# Shaping a nanobody against bacterial thioredoxin

How does a protein grip a surface where oily and charged groups lie side by side? The site on this bacterial thioredoxin offered a tryptophan, a valine and an isoleucine among acidic and basic residues. Covering the nonpolar groups can be favorable, but stripping water from the neighboring charges carries a cost.

The target sequence was: MKVLNQDEIKNVMSSGSGIVYFGAPWCKDCKFAKPILEELEKAYLNINFYDVNVDDSEGVRDEYAIRHIPTIFYLKDGKEIYDRVVEPRSKSSIEEGIKKLM

The binder began as this nanobody: EVQLVESGGGLVQPGGSLTLSCAASGFKIRLYNTAWYRQAPGKKRELVAGIDARGSTKYMDSVKGRFTISRDNAKNSVYLQMNSLRAEDTAVYYCATESSYGKDLGTDEDDYDLWGQGTLVTVSS

Computed backbone of the complex, before any changes:
Amino acid sequence: MKVLNQDEIKNVMSSGSGIVYFGAPWCKDCKFAKPILEELEKAYLNINFYDVNVDDSEGVRDEYAIRHIPTIFYLKDGKEIYDRVVEPRSKSSIEEGIKKLM
Amino acid sequence: EVQLVESGGGLVQPGGSLTLSCAASGFKIRLYNTAWYRQAPGKKRELVAGIDARGSTKYMDSVKGRFTISRDNAKNSVYLQMNSLRAEDTAVYYCATESSYGKDLGTDEDDYDLWGQGTLVTVSS
Repeated sequence: MKVLNQDEIKNVMSSGSGIVYFGAPWCKDCKFAKPILEELEKAYLNINFYDVNVDDSEGVRDEYAIRHIPTIFYLKDGKEIYDRVVEPRSKSSIEEGIKKLM
Repeated sequence: EVQLVESGGGLVQPGGSLTLSCAASGFKIRLYNTAWYRQAPGKKRELVAGIDARGSTKYMDSVKGRFTISRDNAKNSVYLQMNSLRAEDTAVYYCATESSYGKDLGTDEDDYDLWGQGTLVTVSS
């Protein structure tokens, strides 16, 4: 997945399209979700998959109301077109929103 | 590397005070729940105090009013101020952090993924 810096996060969240994953590398629930997203990226070649590390991006948690990680956004032209998924427990819960981006 | 390092333990007389420090490296401690556990000889580890990512604190009943947990985000550290120490406070004190982000403070030691090596506190006359 493409790792975003702070300027890229602003651009993607305001006008971008795709799936945006907010997580951290040692987070237990992220260790479950991230391999699933990497698998889905290979299956959905025409969907952008973005990676935001909340540990490295100051203030991003508060700016986008991230209360739990992982949190997954589904964007089209900077708008959430599907309800964000928080702490997913299955591949199917992540994949439902991706299908709405197609 | 991701680690926790405790310091500040030692020998102190009953009624005395110590400040324990827990320094984190490789991650931002302010984003996660952190707790102090202690283990006296021949006993199971028990939760002493915890601080969640929002800054809410929890204490075991026997230390309420005597111990204070705090976090310094600039130093990436958590502290345990221990006052009015008693012989029963003698233990190895461990700092532990749970990698589950945004959840209520865990009370089971199995909820904590990262542990320091511990620092010995001895309260003796």

All structures and outcomes here were computed, by predicting each complex and assessing its interface, and none was measured. Residues are numbered sequentially along each chain, without an antibody numbering scheme. Each design was made from the best one so far, called the template.

## 1. Phenylalanine 27 to tryptophan, lysine 28 to histidine

Changing phenylalanine 27 to tryptophan and lysine 28 to histidine, in the binder's CDR1 loop, was predicted to weaken binding. Phe27 had rested against target Trp26, while binder Lys28 had hydrogen-bonded to the backbone of target Asp55. The variant could not be placed reliably, and neither substitution could be blamed alone.

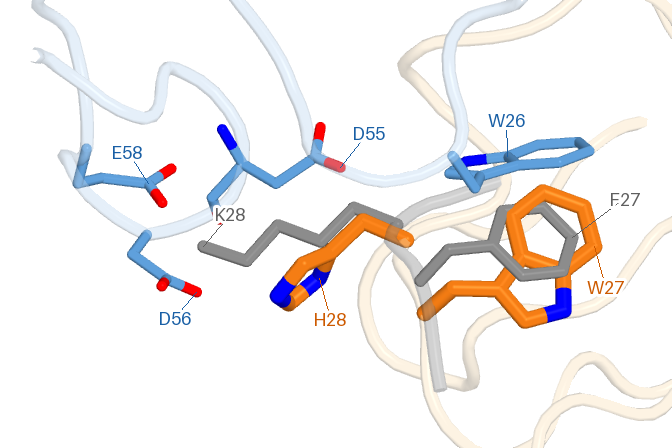
Phenylalanine 27 to tryptophan and lysine 28 to histidine, overlaid on the earlier pose, with old side chains gray, new ones orange, and target Trp26, Asp55, Asp56 and Glu58 blue. Each close-up shows one of several predicted models, with close polar atoms joined by dashes; the text follows the consensus of the predictions, so the two can differ.

## 2. Serine 99 to alanine, tyrosine 101 to methionine

In the CDR3 loop, serine 99 to alanine with tyrosine 101 to methionine came out ahead in the prediction. Ser99 had touched target Trp26 and Lys28, whereas alanine nestled against Trp26, Cys27 and Ile69. Methionine gave up tyrosine's hydrogen bond to target Arg61 and its contact with Ile69, but reached Val54. The backbones of binder Met101 and Gly102 now both hydrogen-bonded to that of target Arg67.

A closer nonpolar fit may have let the main chains pair, though the credit could not be divided between the substitutions. Both entered the template.

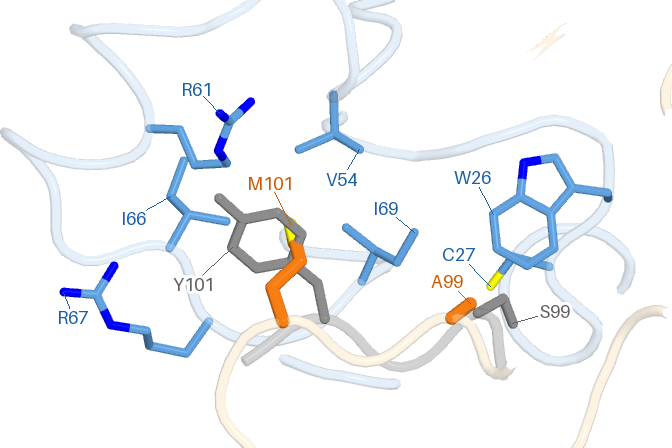
Serine 99 to alanine and tyrosine 101 to methionine near target Trp26, Cys27, Val54, Arg61, Arg67 and Ile69, with the old binder overlaid on the new pose.

## 3. Methionine 101 to aspartate

With methionine 101 to aspartate, predicted affinity fell sharply. Methionine had lain against target Val54, Arg61, Arg67 and His68, and no dependable arrangement emerged for its replacement. The arginines might seem to invite an acid, but a short carboxylate probably could not replace methionine's nonpolar surface.

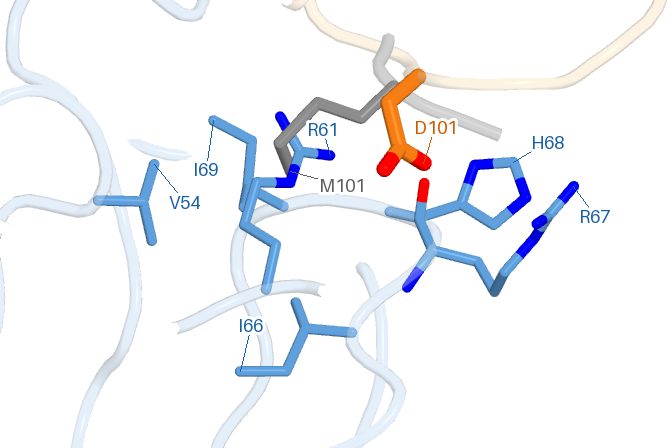
Methionine 101 to aspartate, with target Val54, Arg61, Arg67 and His68.

## 4. Methionine 101 to glutamate

The design changing methionine 101 to glutamate ranked far lower. It too lacked a trustworthy bound structure. Since glutamate is closer to methionine in length, charge beside target Val54 seemed a likelier problem than reach alone.

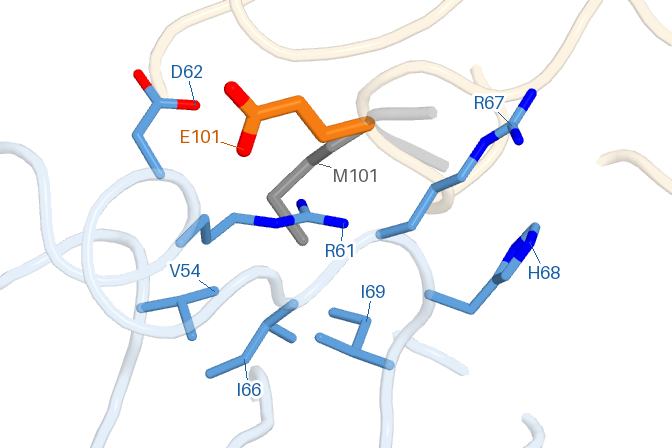
Methionine 101 to glutamate, with target Val54, Arg61, Asp62, Arg67 and His68.

## 5. Threonine 97 to serine, glutamate 98 to lysine

Together, threonine 97 to serine and glutamate 98 to lysine were predicted to destabilize the complex. Locally, these CDR3 positions changed little: 97 still met target Trp26, and 98 still only grazed it. Farther away, binder Lys28 lost contacts with target Asp55, and binder Gly102 lost its backbone bond to target Arg67. Although binder Leu114 gained contact with the tryptophan, either substitution may have shifted the loops unfavorably.

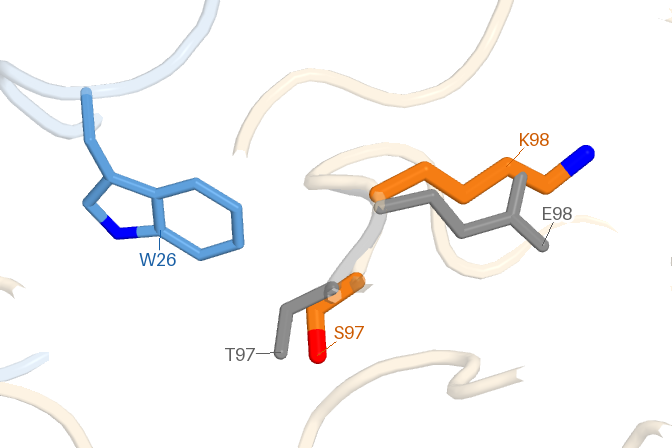
Threonine 97 to serine and glutamate 98 to lysine, with target Trp26.

## 6. Tyrosine 32 to tryptophan

In CDR1, tyrosine 32 to tryptophan left predicted affinity about the same. Like tyrosine, the larger ring touched target Trp26 and hydrogen-bonded to Asp55, and it added packing against Val54, Asp55 and Ile69. However, binder Gly102 lost its bond to target Arg67, and binder Lys103 let go of target His68 and Glu87. Gains and losses apparently cancelled, and the template kept tyrosine.

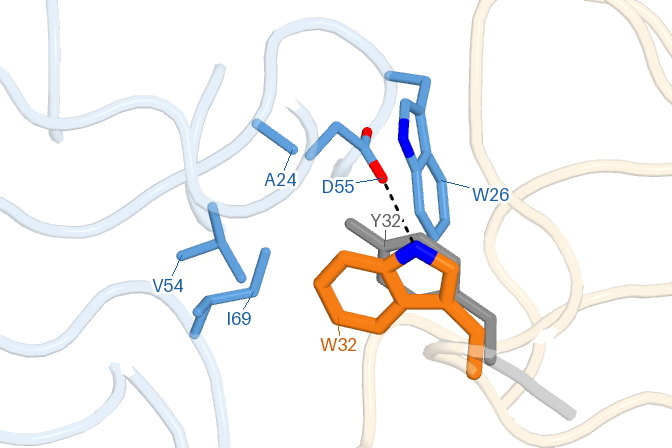
Tyrosine 32 to tryptophan, with target Ala24, Trp26, Val54, Asp55 and Ile69.

## 7. Tyrosine 32 to arginine

Changing tyrosine 32 to arginine was predicted to weaken binding greatly. Arginine could in principle pair with target Asp55, but the model found no convincing placement. A flexible cation was presumably a poor substitute for an aromatic ring beside target Trp26.

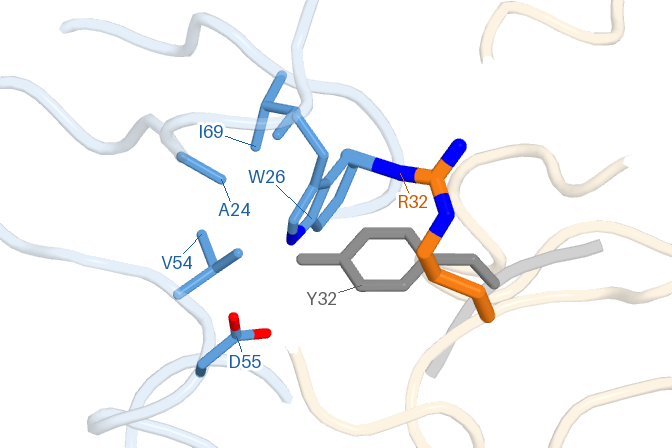
Tyrosine 32 to arginine, with target Trp26, Val54, Asp55 and Ile69.

## 8. Tyrosine 112 to glutamine

The CDR3 substitution of tyrosine 112 to glutamine came out behind in the prediction. Its backbone hydrogen bond to target Lys28 survived. Despite some new contacts elsewhere, the binder's own Lys28 lost its hold on target Asp55, suggesting that the ring had helped indirectly to position the binder.

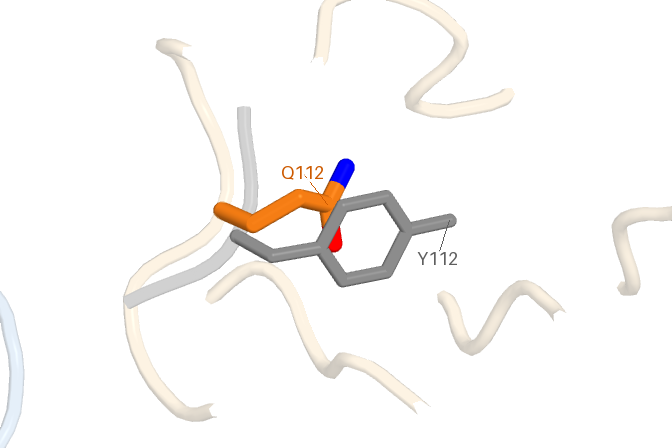
Tyrosine 112 to glutamine, with no target residue near enough to show.

## 9. Aspartate 110 to serine, aspartate 113 to leucine

Combining aspartate 110 to serine with aspartate 113 to leucine made predicted affinity fall steeply. In the template's CDR3, the Asp110 backbone had hydrogen-bonded to target Lys28, and Asp113 had leaned on target Trp26 and Lys28. The new complex was too uncertain to interpret. Removing negative charge near that lysine may have hurt, but the substitutions were never separated.

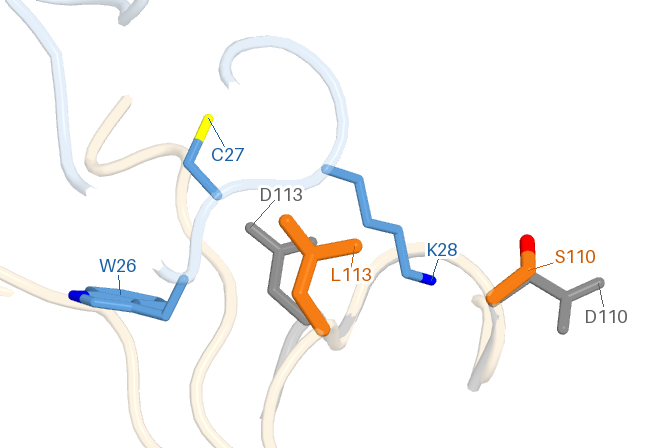
Aspartate 110 to serine and aspartate 113 to leucine, overlaid on the earlier pose beside target Trp26, Cys27 and Lys28.

## 10. Glycine 102 to aspartate

The design carrying glycine 102 to aspartate ranked lower. Aspartate touched target Arg67 but formed no salt bridge, and glycine's backbone bond to that residue disappeared, as did the bond from binder Tyr112 to target Lys28. Glycine may have allowed a CDR3 conformation that aspartate adopted less easily.

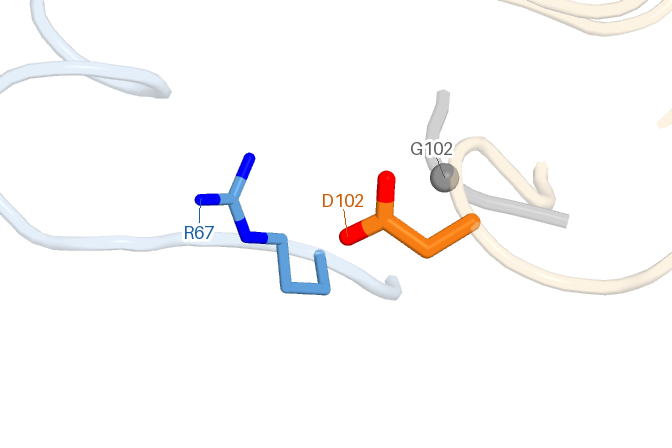
Glycine 102 to aspartate, with target Arg67.

## 11. Alanine 99 to tyrosine

Changing alanine 99 to tyrosine was predicted to destabilize the complex severely. Alanine had fitted among target Trp26, Cys27 and Ile69, whereas tyrosine yielded no credible docking. A space that accepted serine and alanine was probably too tight for a ring.

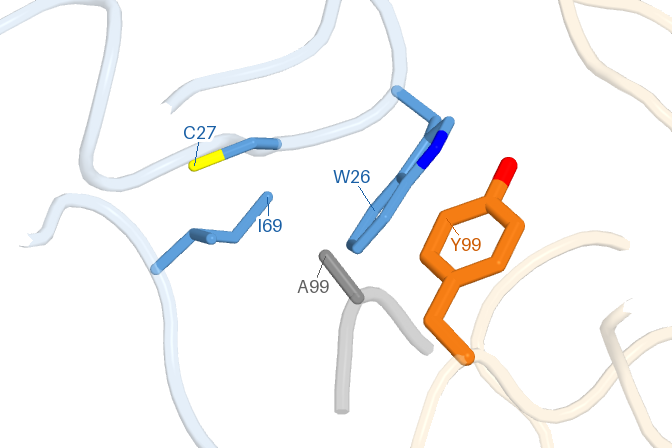
Alanine 99 to tyrosine, with target Trp26, Cys27 and Ile69.

## 12. Threonine 97 to leucine

Threonine 97 to leucine came out far behind in the prediction. Threonine had sat against target Trp26, a contact that serine had also made, but with leucine the binder's placement became unreliable. The extra bulk may have crowded the tryptophan or disturbed the base of CDR3.

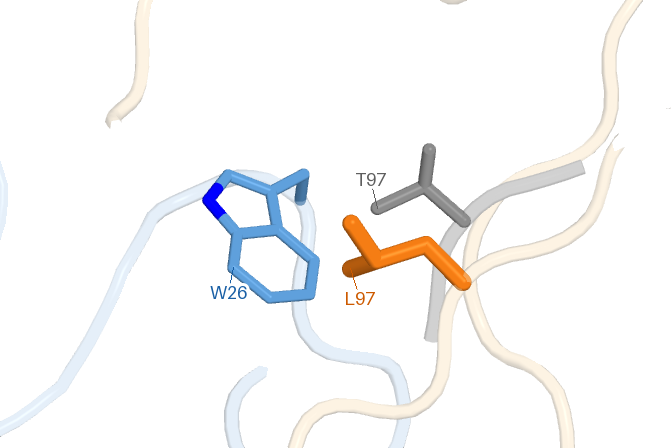
Threonine 97 to leucine, with target Trp26.

## 13. Tyrosine 32 to phenylalanine

Predicted affinity fell on changing tyrosine 32 to phenylalanine. The ring still met target Trp26 and also touched Val54, but without the hydroxyl it lost the hydrogen bond to Asp55. Taken with tryptophan and arginine, this suggested that the position needed both an aromatic ring and a hydrogen-bond donor.

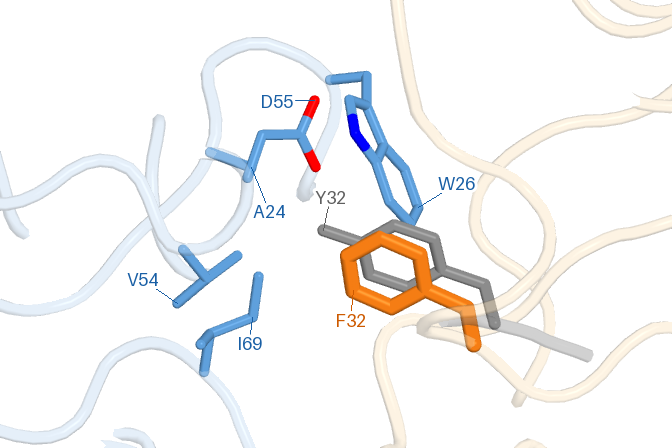
Tyrosine 32 to phenylalanine, with target Trp26, Val54, Asp55 and Ile69.

## 14. Glutamate 98 to isoleucine

Glutamate 98 to isoleucine was predicted to weaken binding. Both residues merely brushed target Trp26, so local contacts did not explain the result. Among other shifts, binder Lys28 traded its contacts with target Asp55 for a salt bridge to target Glu58, hinting at an indirect effect on loop placement.

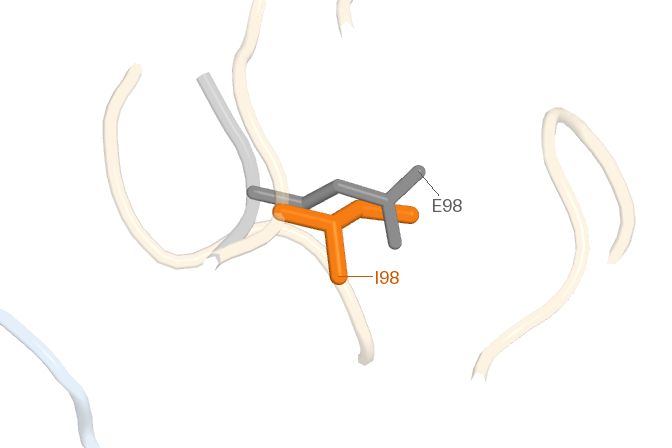
Glutamate 98 to isoleucine, with no target residue close enough to draw.

## 15. Leucine 31 to isoleucine

In CDR1, leucine 31 to isoleucine was predicted to strengthen binding. Isoleucine retained leucine's contacts with target Asp55 and Arg61 and added Val54, which binder Tyr32 now reached too. Moving the branch nearer the backbone seemingly improved the nonpolar fit, even though the salt bridge from binder Lys103 to target Glu87 was lost. Ile31 joined the template.

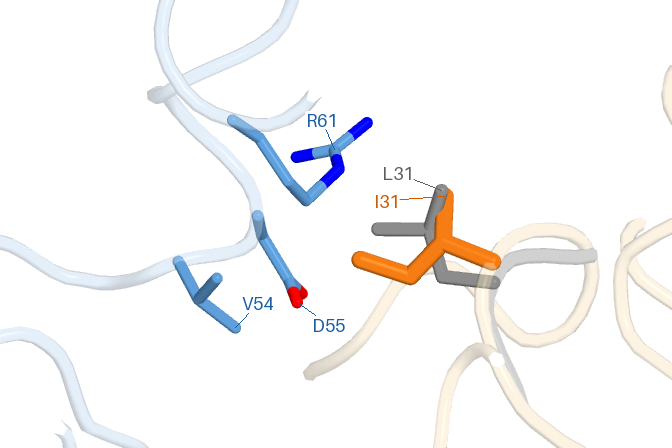
Leucine 31 to isoleucine, with target Val54, Asp55 and Arg61.

## 16. Arginine 30 to tyrosine

Next door, arginine 30 to tyrosine ranked higher. Arginine had formed a salt bridge with target Glu58 in the starting design but scarcely reached it in the template, and tyrosine made no persistent target contact. Binder Ser100 gained a hydrogen bond to the backbone of target Arg67, so the benefit may have been indirect. Tyr30 was carried forward.

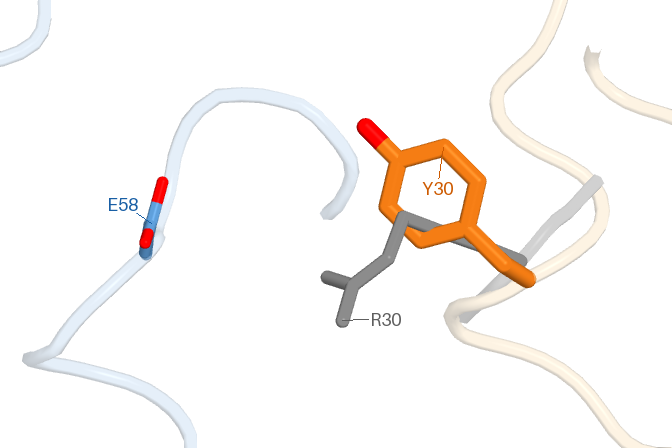
Arginine 30 to tyrosine, with target Glu58.

## 17. Methionine 101 to arginine

With methionine 101 to arginine, the design ranked far lower. Methionine's packing against target Val54, Arg67 and His68 vanished, along with its backbone bond to Arg67. The new arginine lay against target Arg61, where like charges probably repelled, and binder Lys28 lost its grip on target Asp55. The template kept methionine.

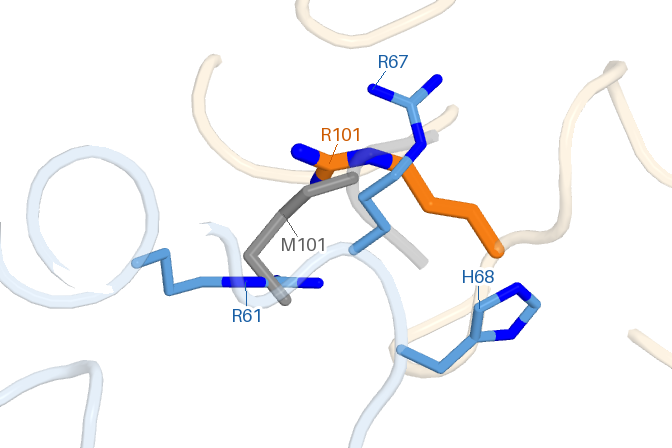
Methionine 101 to arginine near target Arg61, Arg67 and His68, with the old binder overlaid on the new pose.

## What the predictions favored

The best design overall was design 16: EVQLVESGGGLVQPGGSLTLSCAASGFKIYIYNTAWYRQAPGKKRELVAGIDARGSTKYMDSVKGRFTISRDNAKNSVYLQMNSLRAEDTAVYYCATEASMGKDLGTDEDDYDLWGQGTLVTVSS

It carried Tyr30, Ile31, Ala99 and Met101 and ranked far higher than the start, although its predicted interface was only moderately confident.

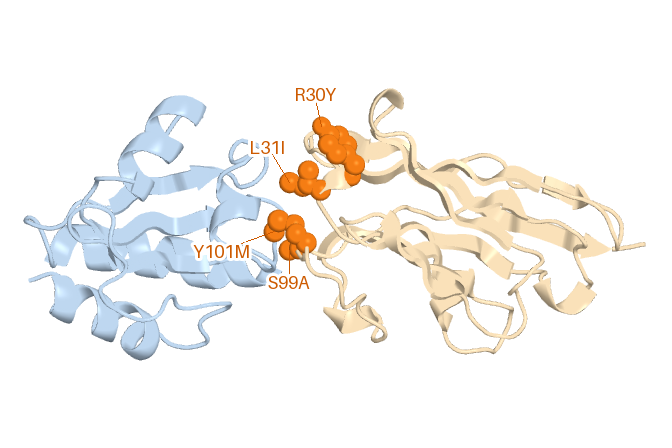
The final complex, with the target pale blue, the binder pale orange and side chains that differ from the start as orange spheres.

The predictions favored a binder that surrounded target Trp26, here with framework Val2 and loop residues Phe27, Tyr32, Thr97, Ala99, Asp113 and Leu114. Binder positions 97 and 99 did best with compact side chains, and position 32 with an aromatic ring able to donate a hydrogen bond to target Asp55. Isoleucine at 31 extended the packing to target Val54, while binder Lys28 held target Asp55. In CDR3, an uncharged, flexible methionine at 101 followed by glycine suited backbone pairing with target Arg67.

The predictions disfavored bulk at binder positions 97 and 99, loss of the ring or donor at 32, and the replacements tried for Glu98 and Tyr112, whose side chains had little direct role at the interface. Charge of either sign fared especially badly at 101, and a nearby opposite charge on the target was not enough to make a charged residue worthwhile at 32, 101 or 102.